Changes in a nanobody against a YpoC family protein

The surface this binder covers is mostly helix. One stretch of a helix runs through the middle of it, oily on some side chains and charged on others, and acidic residues from other helices stand around it. The target is a YpoC family protein from Bacillus, and the chain may be one domain of it.

Target sequence: MRNIQVSAAFANHLFYKESDVIKIKEELSIEDVSSVPFLFDIVHSHGISLEIKPWESRRESVKQIILVWTVKREEISILHKQRNKEKIMKEMPSAIALYINLLFWVNGQPVTSLVNLKSDLEELTWKPVNLAERLSFIMKRPYLYHSFVQLSELFTEMEKMFEKVKIKEKL

The central stretch includes I66, L67, V68, T70 and V71, with K63, K72, E74 and E75 among them. Around it lie E31, S34, S35, E60, E91, E159 and K166, plus I52 in a loop. A binder therefore meets a greasy strip edged with many negative charges and a few positive ones.

The binder is a nanobody, a single antibody domain that usually grips through three loops, CDR1, CDR2 and CDR3. Its residues are counted straight along the chain, not by an antibody numbering scheme.

Starting binder: EVQLVESGGGLVQAGGSLRLFCAASGFTFESFAFAWLRQAPGKRREWVALITPGGTTLYADSVKDRFTISRDNAKNTVSLQMNSLKPEDTAIYFCARFFGLPNYLWGQGTQVTVSS

Predicted starting complex, target first:
Amino acid sequence: MRNIQVSAAFANHLFYKESDVIKIKEELSIEDVSSVPFLFDIVHSHGISLEIKPWESRRESVKQIILVWTVKREEISILHKQRNKEKIMKEMPSAIALYINLLFWVNGQPVTSLVNLKSDLEELTWKPVNLAERLSFIMKRPYLYHSFVQLSELFTEMEKMFEKVKIKEKL
Amino acid sequence: EVQLVESGGGLVQAGGSLRLFCAASGFTFESFAFAWLRQAPGKRREWVALITPGGTTLYADSVKDRFTISRDNAKNTVSLQMNSLKPEDTAIYFCARFFGLPNYLWGQGTQVTVSS
């Protein structure tokens, strides 16, 4: 176990306060992102060597993200049926982080900052239409059922887009 | 006291069928997703099938249309029906409570051997 302080680049009201500390295991897995948003990206930003960089092993990392998302989608769907807003607000940030990781990793790069996310999203080659506006809405009102539906659509769109990426970039 | 116990493995001829079972105890079964994984000799453990609490299923491409994962919340069991078995399916099969890889809660595994 090793402690890493989250830098200002990853400070965001959904995910981390500046000064937050994350605890990292000796062996990291992509599923750990569900409890530690942007885990691989943060570790990389500190110059710590990763055995596997998810943005460089995209076929496997994308597959693992989709498996985790399938479970989280079902959990959040149940919480909406129960009208459990408190737990929705606890689970939606990790699902949003998982989507942002999917988005950047499909584009072959880590998340380096959340501060200028809108402008960084505009520079991505592979992205859904109107991504910045749609993601901004979801991040502003994560408790809404509509935000969950929109997030689910964004995941589906990136999964389909990754099939094209695999062909065009010969993955 | 949390446990997953696999059973139903054995020796079968190519083209045959087996049904694996996973008995779960010590936790609220219905709240979790479950997966089957397998490890062939000299290979890394690989994901085979997943079932969510709501019954959504996913399969590895290598077993799609031949294997079926199911769950029985009343009996706290997960099953894997394996049809049209091939020698390549020979492996130790593990049941896992899914909440991320690798640190899943795992059973001890059940051996499946498919002869030519």

Both the structures and the outcomes here are computed, not measured, and only experiments could confirm them. Each mutant is built on the current lead, which is replaced only when a mutant is predicted to be better.

1. Q: What happens when F32Y in CDR1, T56I in CDR2 and L101S in CDR3 are made together? The first adds a hydroxyl to a ring, the second swaps a polar side chain for an oily one, and the third does the reverse.
A: The mutant is inferior by the score, and the starting binder remains the current lead. Neither version is placed on the target with any confidence, so there are no contacts to explain the result, and the three changes cannot be told apart.

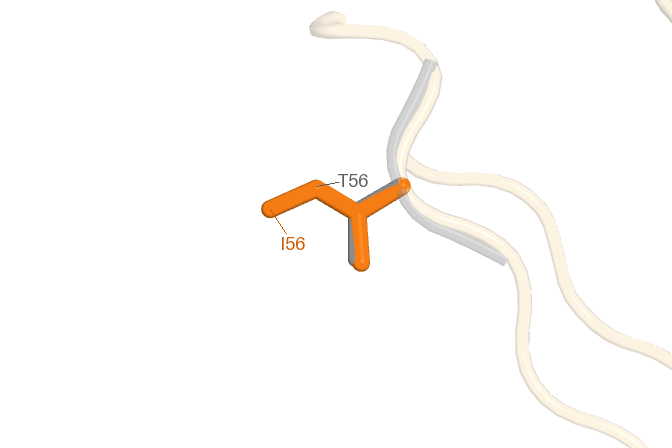
Close-up of T56I, with the old side chain gray and the new one orange; no target residue is close enough to be drawn. These views use one predicted model apiece and draw its polar contacts as dashes; some don't hold up in repeat predictions, and the text doesn't count them.

2. Q: G54 sits in CDR2 and has no side chain. What does G54L, which adds an oily one, do?
A: It comes out behind in the prediction, so the lead is unchanged. The model again gives no dependable placement before or after. One possible reason is that leucine takes away the freedom that glycine gives a loop.

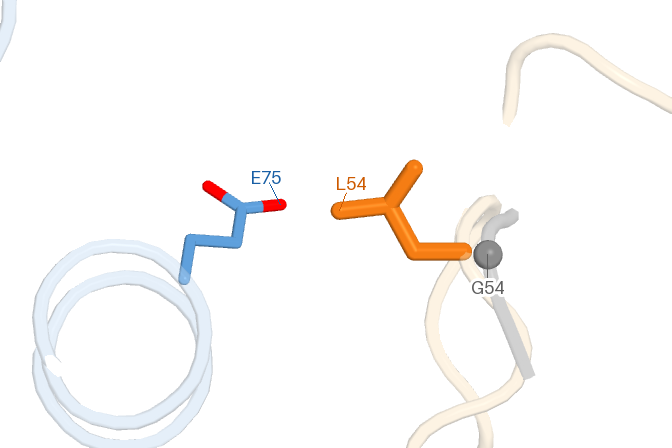
Close-up of G54L, with target residue E75 drawn.

3. Q: T56, also in CDR2, is small and polar. How does T56Y, with its large aromatic ring, compare?
A: This mutant is predicted to bind worse than the current lead, which stays in place. With no reliable pose for either version, the contacts are silent. The sheer size of tyrosine may be the difficulty, but that is only an inference.

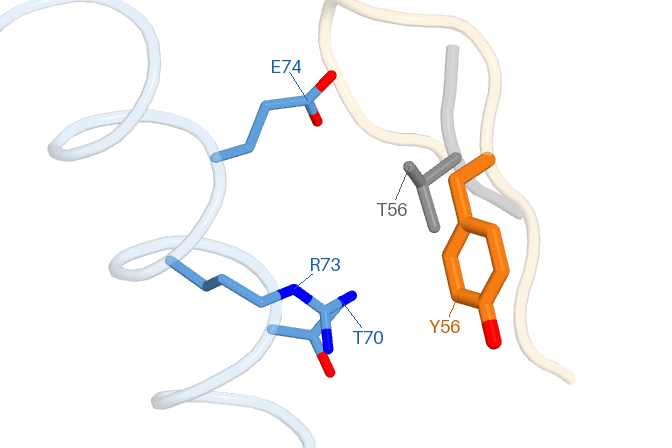
Close-up of T56Y, with target residues T70, R73 and E74 drawn.

4. Q: What if T52K in CDR2 and P102V in CDR3 are combined, one bringing a long positive side chain and the other replacing a rigid residue with a branched oily one?
A: The modelled interface deteriorates, and neither change is carried forward. A positive charge might look attractive beside so many glutamates, yet it does not rescue this pair. The pose is uncertain throughout, and nothing shows which change does the harm.

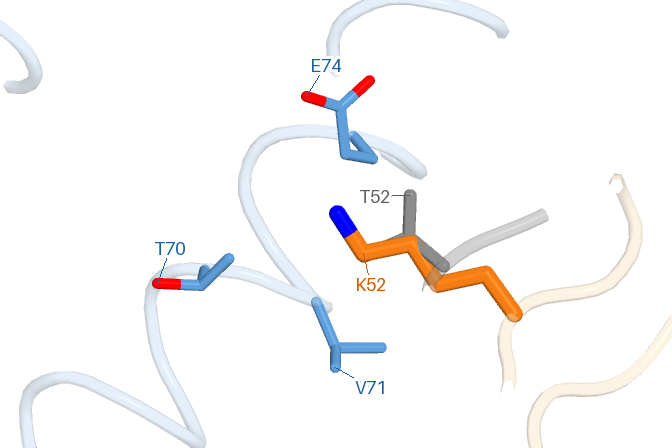
Close-up of T52K, with target residues T70, V71 and E74 drawn.

5. Q: N103 lies towards the end of CDR3. What follows from N103F, which trades a polar amide for an aromatic ring?
A: By the score the mutant is inferior, and the lead holds. No trustworthy contacts exist on either side of the change, so the cause stays open; a large oily group may simply suit this position poorly.

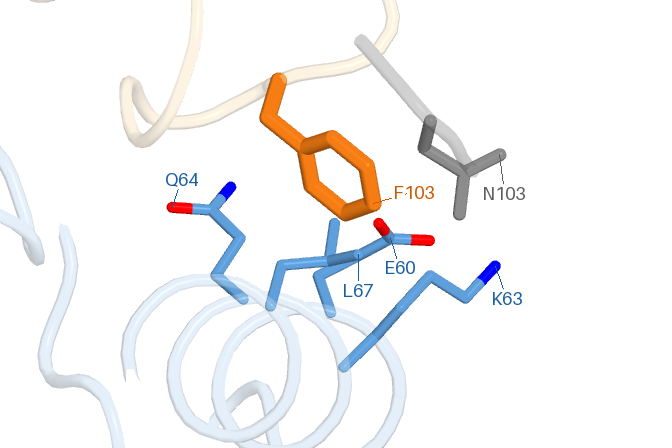
Close-up of N103F, with target residues E60, K63, Q64 and L67 drawn.

6. Q: A33G trims a methyl group in CDR1, while G100P puts the most rigid residue in place of the most flexible one in CDR3. What do they do together?
A: Together they come out behind, and the current lead is kept. The model commits to no placement in either case. Stiffening the CDR3 loop with proline is a plausible cause, though A33G changes at the same time and could share the blame.

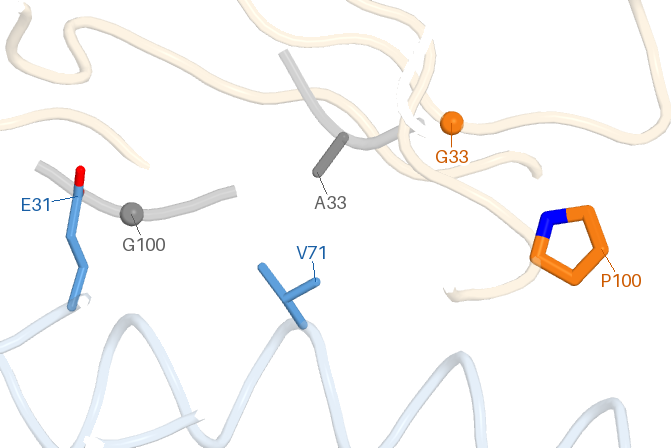
Close-up of A33G and G100P, with target residues E31 and V71 drawn.

7. Q: N103D keeps almost the same shape at position 103 but adds a negative charge. How does it fare on this lead?
A: It is predicted to bind worse, and N103 stays. Without a confident pose there is no contact to point to, and the contacts give no reason for the loss.

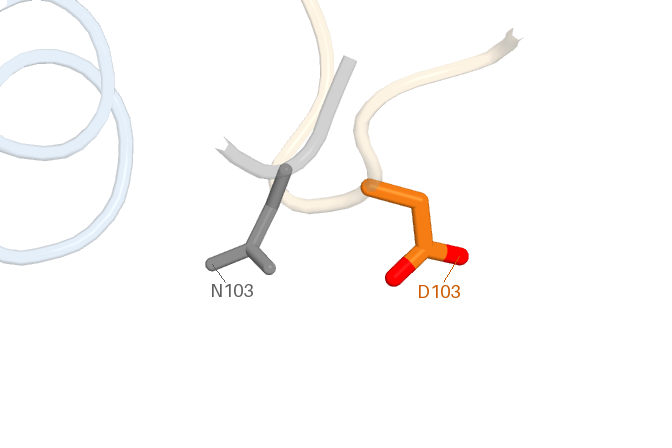
Close-up of N103D; no target residue is close enough to be drawn.

8. Q: In CDR2, what is the effect of T52H, which replaces a small hydroxyl side chain with a larger ring that can also form hydrogen bonds?
A: The prediction puts this mutant behind the current lead, so T52 is retained. Here the change stands alone, so the loss belongs to it. Histidine's extra size may be the problem, but no reliable contacts are available to test that idea.

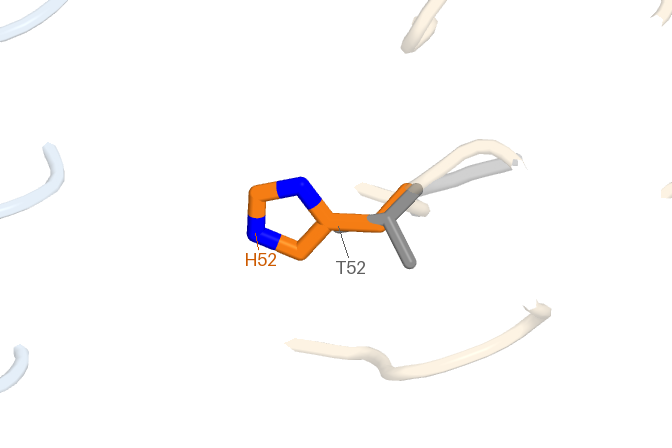
Close-up of T52H; no target residue is close enough to be drawn.

9. Q: T56I and L101S now return without F32Y, and P102G joins them, removing a rigid ring from CDR3. What does this trio do?
A: The mutant comes out ahead in the prediction and becomes the current lead, carrying all three changes. It is now placed with enough confidence to show contacts, though light ones: I56 brushes the target's T70, R73 and E74, S101 meets S34 and S35, and G102 lies near E31 and S34. A small, flexible CDR3 may fit closely here. The credit is shared, and whether leaving out F32Y matters is not shown.

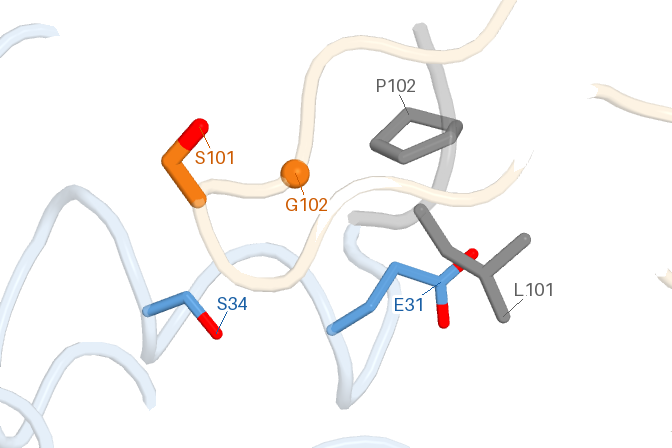
Close-up of L101S and P102G, with target residues E31 and S34 drawn.

10. Q: F99 in CDR3 is a big aromatic residue. What happens with F99T, which is much smaller and carries a hydroxyl?
A: The modelled interface improves by a wide margin, and the mutant is the new lead. Both F99 and T99 touch V71 and E75 only lightly, so the direct contacts hardly differ. The visible gain is next door, where the backbone of G100 now forms a hydrogen bond to K72. A smaller side chain at 99 may let the loop settle closer.

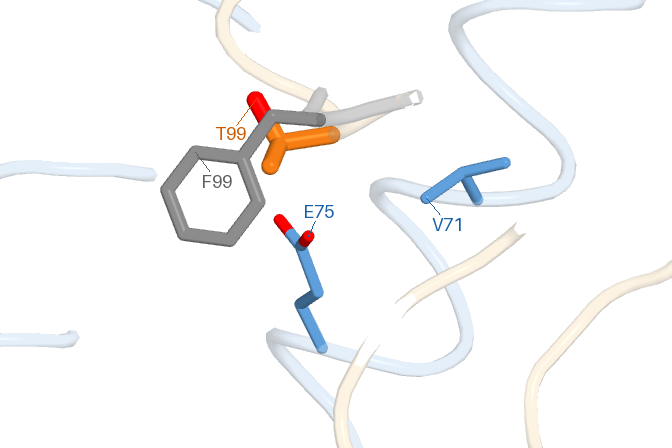
Close-up of F99T, with target residues V71 and E75 drawn.

11. Q: What if T52N in CDR2 is paired with T99I in CDR3, exchanging one polar group for another and making position 99 oily again?
A: This pair is far inferior by the score, and the lead does not move. In the lead, T52 hydrogen-bonds to E74 and T99 lightly touches V71 and E75. In the mutant the confident placement is lost, and those contacts with it. Either change could be responsible; losing the hydroxyl at 52 is one plausible part of it.

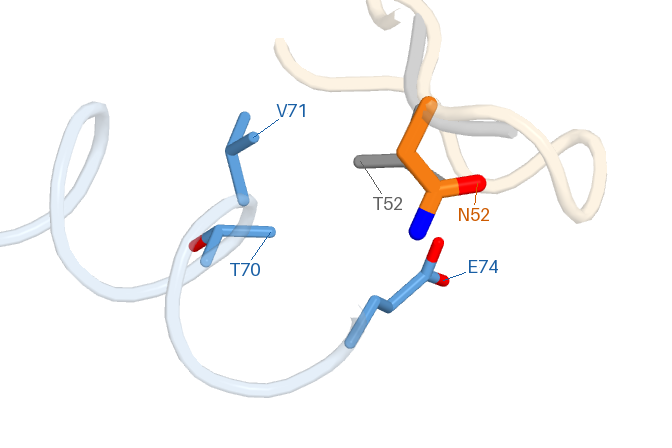
Close-up of T52N, with target residues T70, V71 and E74 drawn.

12. Q: Two changes fall in CDR2: P53A, which removes a rigid ring, and L58R, which turns an oily side chain into a long positive one. What is the result?
A: The mutant is superior by the score and takes over as the current lead. P53 only grazes E74, whereas the backbone of A53 hydrogen-bonds to it. L58 rests against L67 and T70; R58 keeps both, adds I66 and a hydrogen bond to T70, and forms a salt bridge with E159. That opposite charge probably outweighs the nearness of the target's R73, which is also positive. The two changes share the credit.

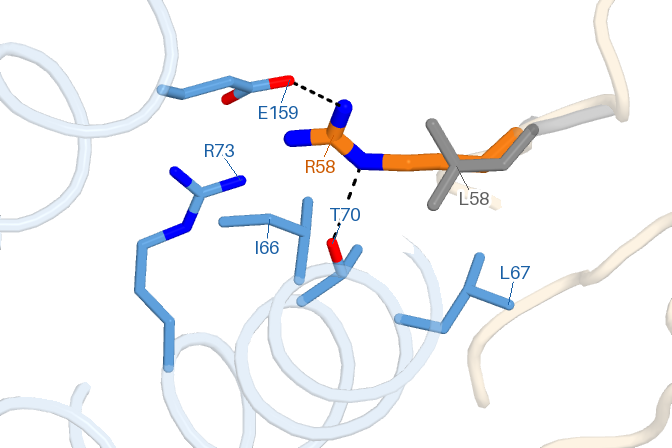
Close-up of L58R, with target residues I66, L67, T70, R73 and E159 drawn.

13. Q: At the CDR3 glycine, what does G100F do by adding a large aromatic side chain?
A: It is predicted to bind far worse, so G100 is kept. The glycine's backbone hydrogen-bonds to K72 and E75. F100 lies against V71, K72 and E75 instead, and those backbone bonds are gone. Y104 gains a hydrogen bond to E31, but that does not make up the loss. The ring is probably too bulky for the loop to stay as close.

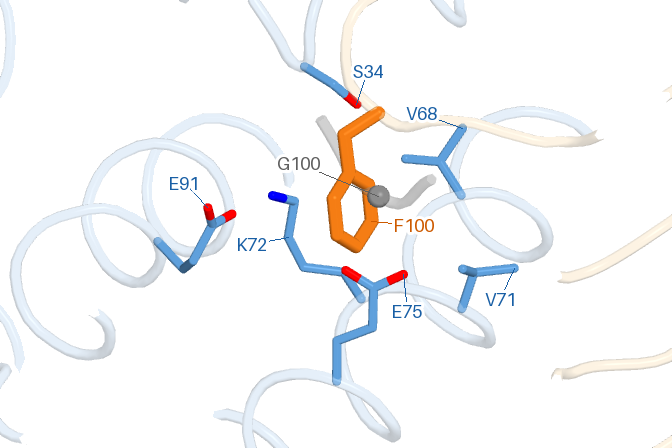
Close-up of G100F, with target residues S34, V68, V71, K72, E75 and E91 drawn.

14. Q: S101Q, also in CDR3, lengthens a small polar side chain while keeping it uncharged. How does it compare?
A: It comes out level with the current lead, which stays as it is. S101 makes light contact with S34, S35, K72 and E91. Q101 concentrates on E91, lying against it and hydrogen-bonding to it. The stronger hold on one residue may be offset by the loss of lighter touches on the others.

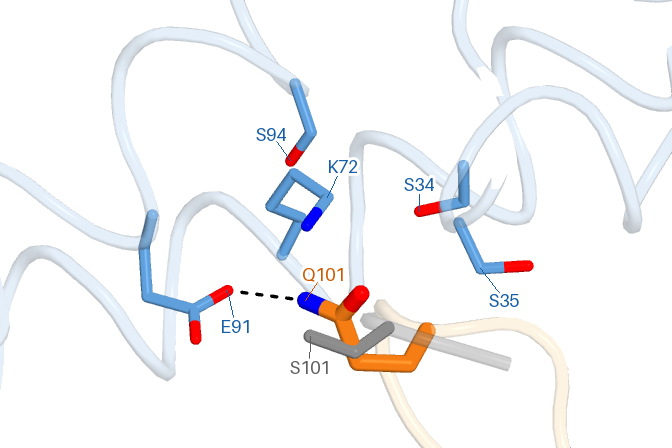
Close-up of S101Q, with target residues S34, S35, K72, E91 and S94 drawn.

15. Q: What do A33G in CDR1 and R58G and Y59T in CDR2 do together, all three cutting side chains down?
A: The modelled interface deteriorates severely, and none of the three is adopted. In the lead, A33 sits against V71, and R58 holds I66, L67, T70 and E159, while Y59 has no lasting contact with the target. The mutant has no dependable pose. Removing the arginine's charge and length is a likely contributor, but the set does not isolate it.

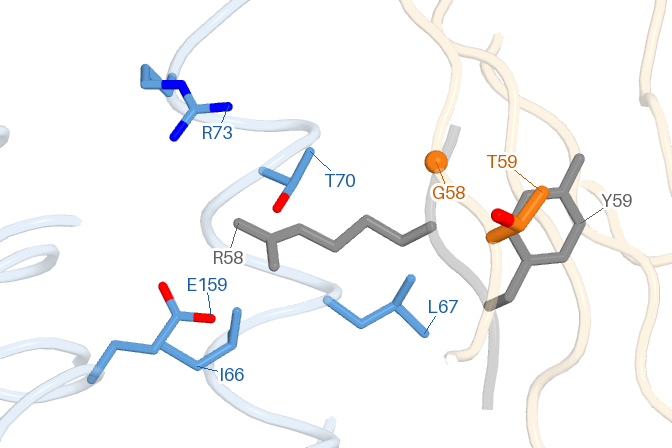
Close-up of R58G and Y59T, with target residues I66, L67, T70, R73 and E159 drawn.

16. Q: G102 is another glycine in CDR3. What does G102Y do, with a large ring and a hydroxyl?
A: The mutant falls behind the current lead in the prediction, and G102 remains. The glycine only skims S34, while Y102 lies against D32. A new contact is therefore not a gain in itself; the bulk of tyrosine may disturb a tight part of the loop.

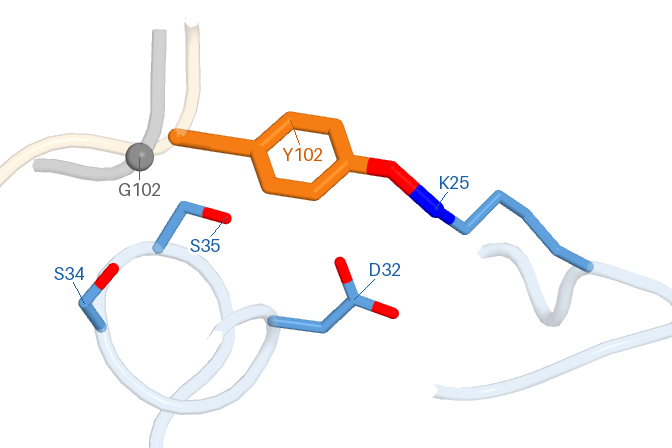
Close-up of G102Y, with target residues K25, D32, S34 and S35 drawn.

17. Q: N103D is tried again, now on a lead with a different CDR2 and CDR3. What does the added negative charge do in this setting?
A: This time it is predicted to bind better, and the mutant becomes the current lead. Neither N103 nor D103 keeps a steady contact with the target, so the contacts do not explain the gain. The same change fell behind on the starting binder, which suggests that its value depends on the residues around it.

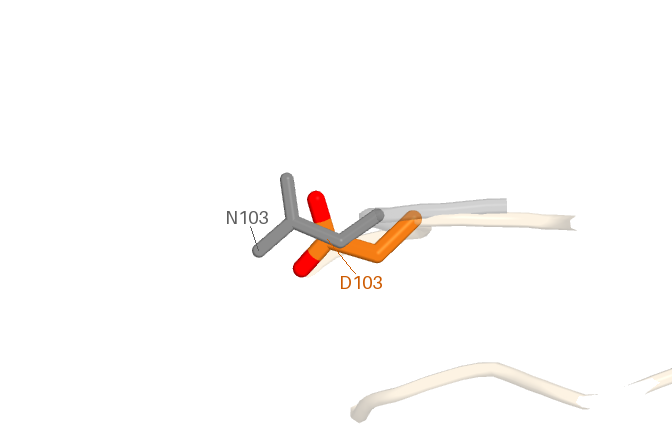
Close-up of N103D; no target residue is close enough to be drawn.

18. Q: S31A in CDR1 and T57I in CDR2 both remove a hydroxyl. What do they do as a pair?
A: There is no real difference by the score, and the current lead stands. None of the residues involved, old or new, has a steady contact with the target. Elsewhere, the backbone of G100 gains a hydrogen bond to S34, while T52 no longer rests on V71 and S101 loses its hydrogen bond to E91. These shifts may roughly cancel.

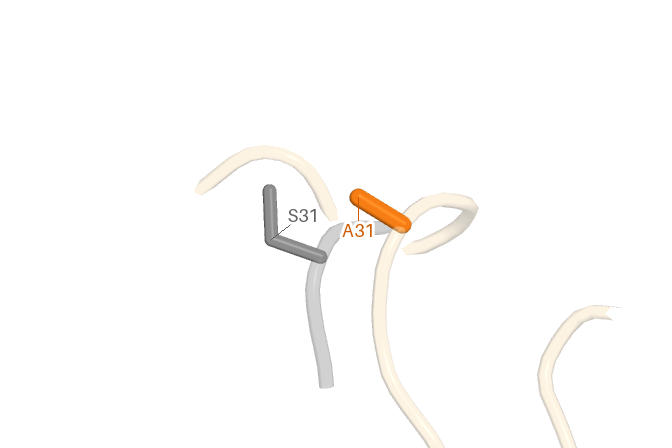
Close-up of S31A; no target residue is close enough to be drawn.

With the series finished, the overall best is the mutant from paragraph 17. It differs from the starting binder by P53A, T56I, L58R, F99T, L101S, P102G and N103D, and is predicted to bind far better.

Final binder: EVQLVESGGGLVQAGGSLRLFCAASGFTFESFAFAWLRQAPGKRREWVALITAGGITRYADSVKDRFTISRDNAKNTVSLQMNSLKPEDTAIYFCARFTGSGDYLWGQGTQVTVSS

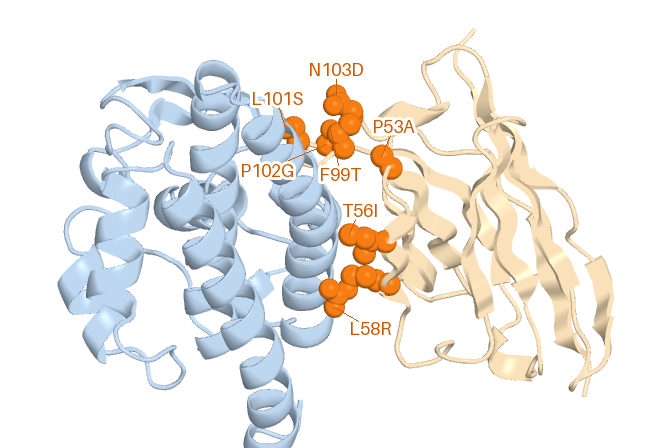
The whole final complex, with the target pale blue, the binder pale orange and the side chains that differ from the start shown as orange spheres.

Q: What does this target want from a binder?
A: Along the central helix, the predictions favor a close-lying surface of modest side chains. In the final model A33, L50, T52 and F98 rest on V71, and L50 also reaches L67 and T70. W47, from the framework, covers K63 and L67. Of these, only A33 and T52 are varied. A33G appears only in sets that fall behind, so its own effect is unknown. At 52, a small side chain with a hydroxyl is favored: it hydrogen-bonds to E74, and histidine alone, or lysine or asparagine in company, comes out behind.

The acidic rim rewards positive charge in the right place. R58 pairs with E159 while also lying along L67 and T70, and the one set that removes it does far worse, though other changes are present each time. R44 makes a similar salt bridge with E60 and rests on I52, but it is never varied. Charge alone is no guarantee, as T52K shows in its pair, and the target's own R73 lies near R58.

Beside E74, the backbone does the work: both A53 and G54 hydrogen-bond to it that way, and G54L is unfavorable on the starting binder. At 56, isoleucine belongs to a successful trio but also to an unsuccessful one, while tyrosine falls behind.

CDR3 is best kept small. Threonine at 99 has the clearest support, since F99T alone brings a large predicted gain. Glycine at 100 lets the backbone bond to E75; phenylalanine there is far worse, and proline falls behind in a pair. At 101, serine and glutamine come out level, both able to reach E91. At 102, glycine is preferred to tyrosine, and valine does poorly in a pair. Aspartate at 103 helps only in the later setting, for reasons the contacts do not show. Nearby, Y104 lies against E31 and hydrogen-bonds to Q64, and W106 also rests on E31; neither is tested.

What to avoid, then, is bulk at 100 and 102, the loss of the hydroxyl at 52, and the assumption that any added contact is a gain.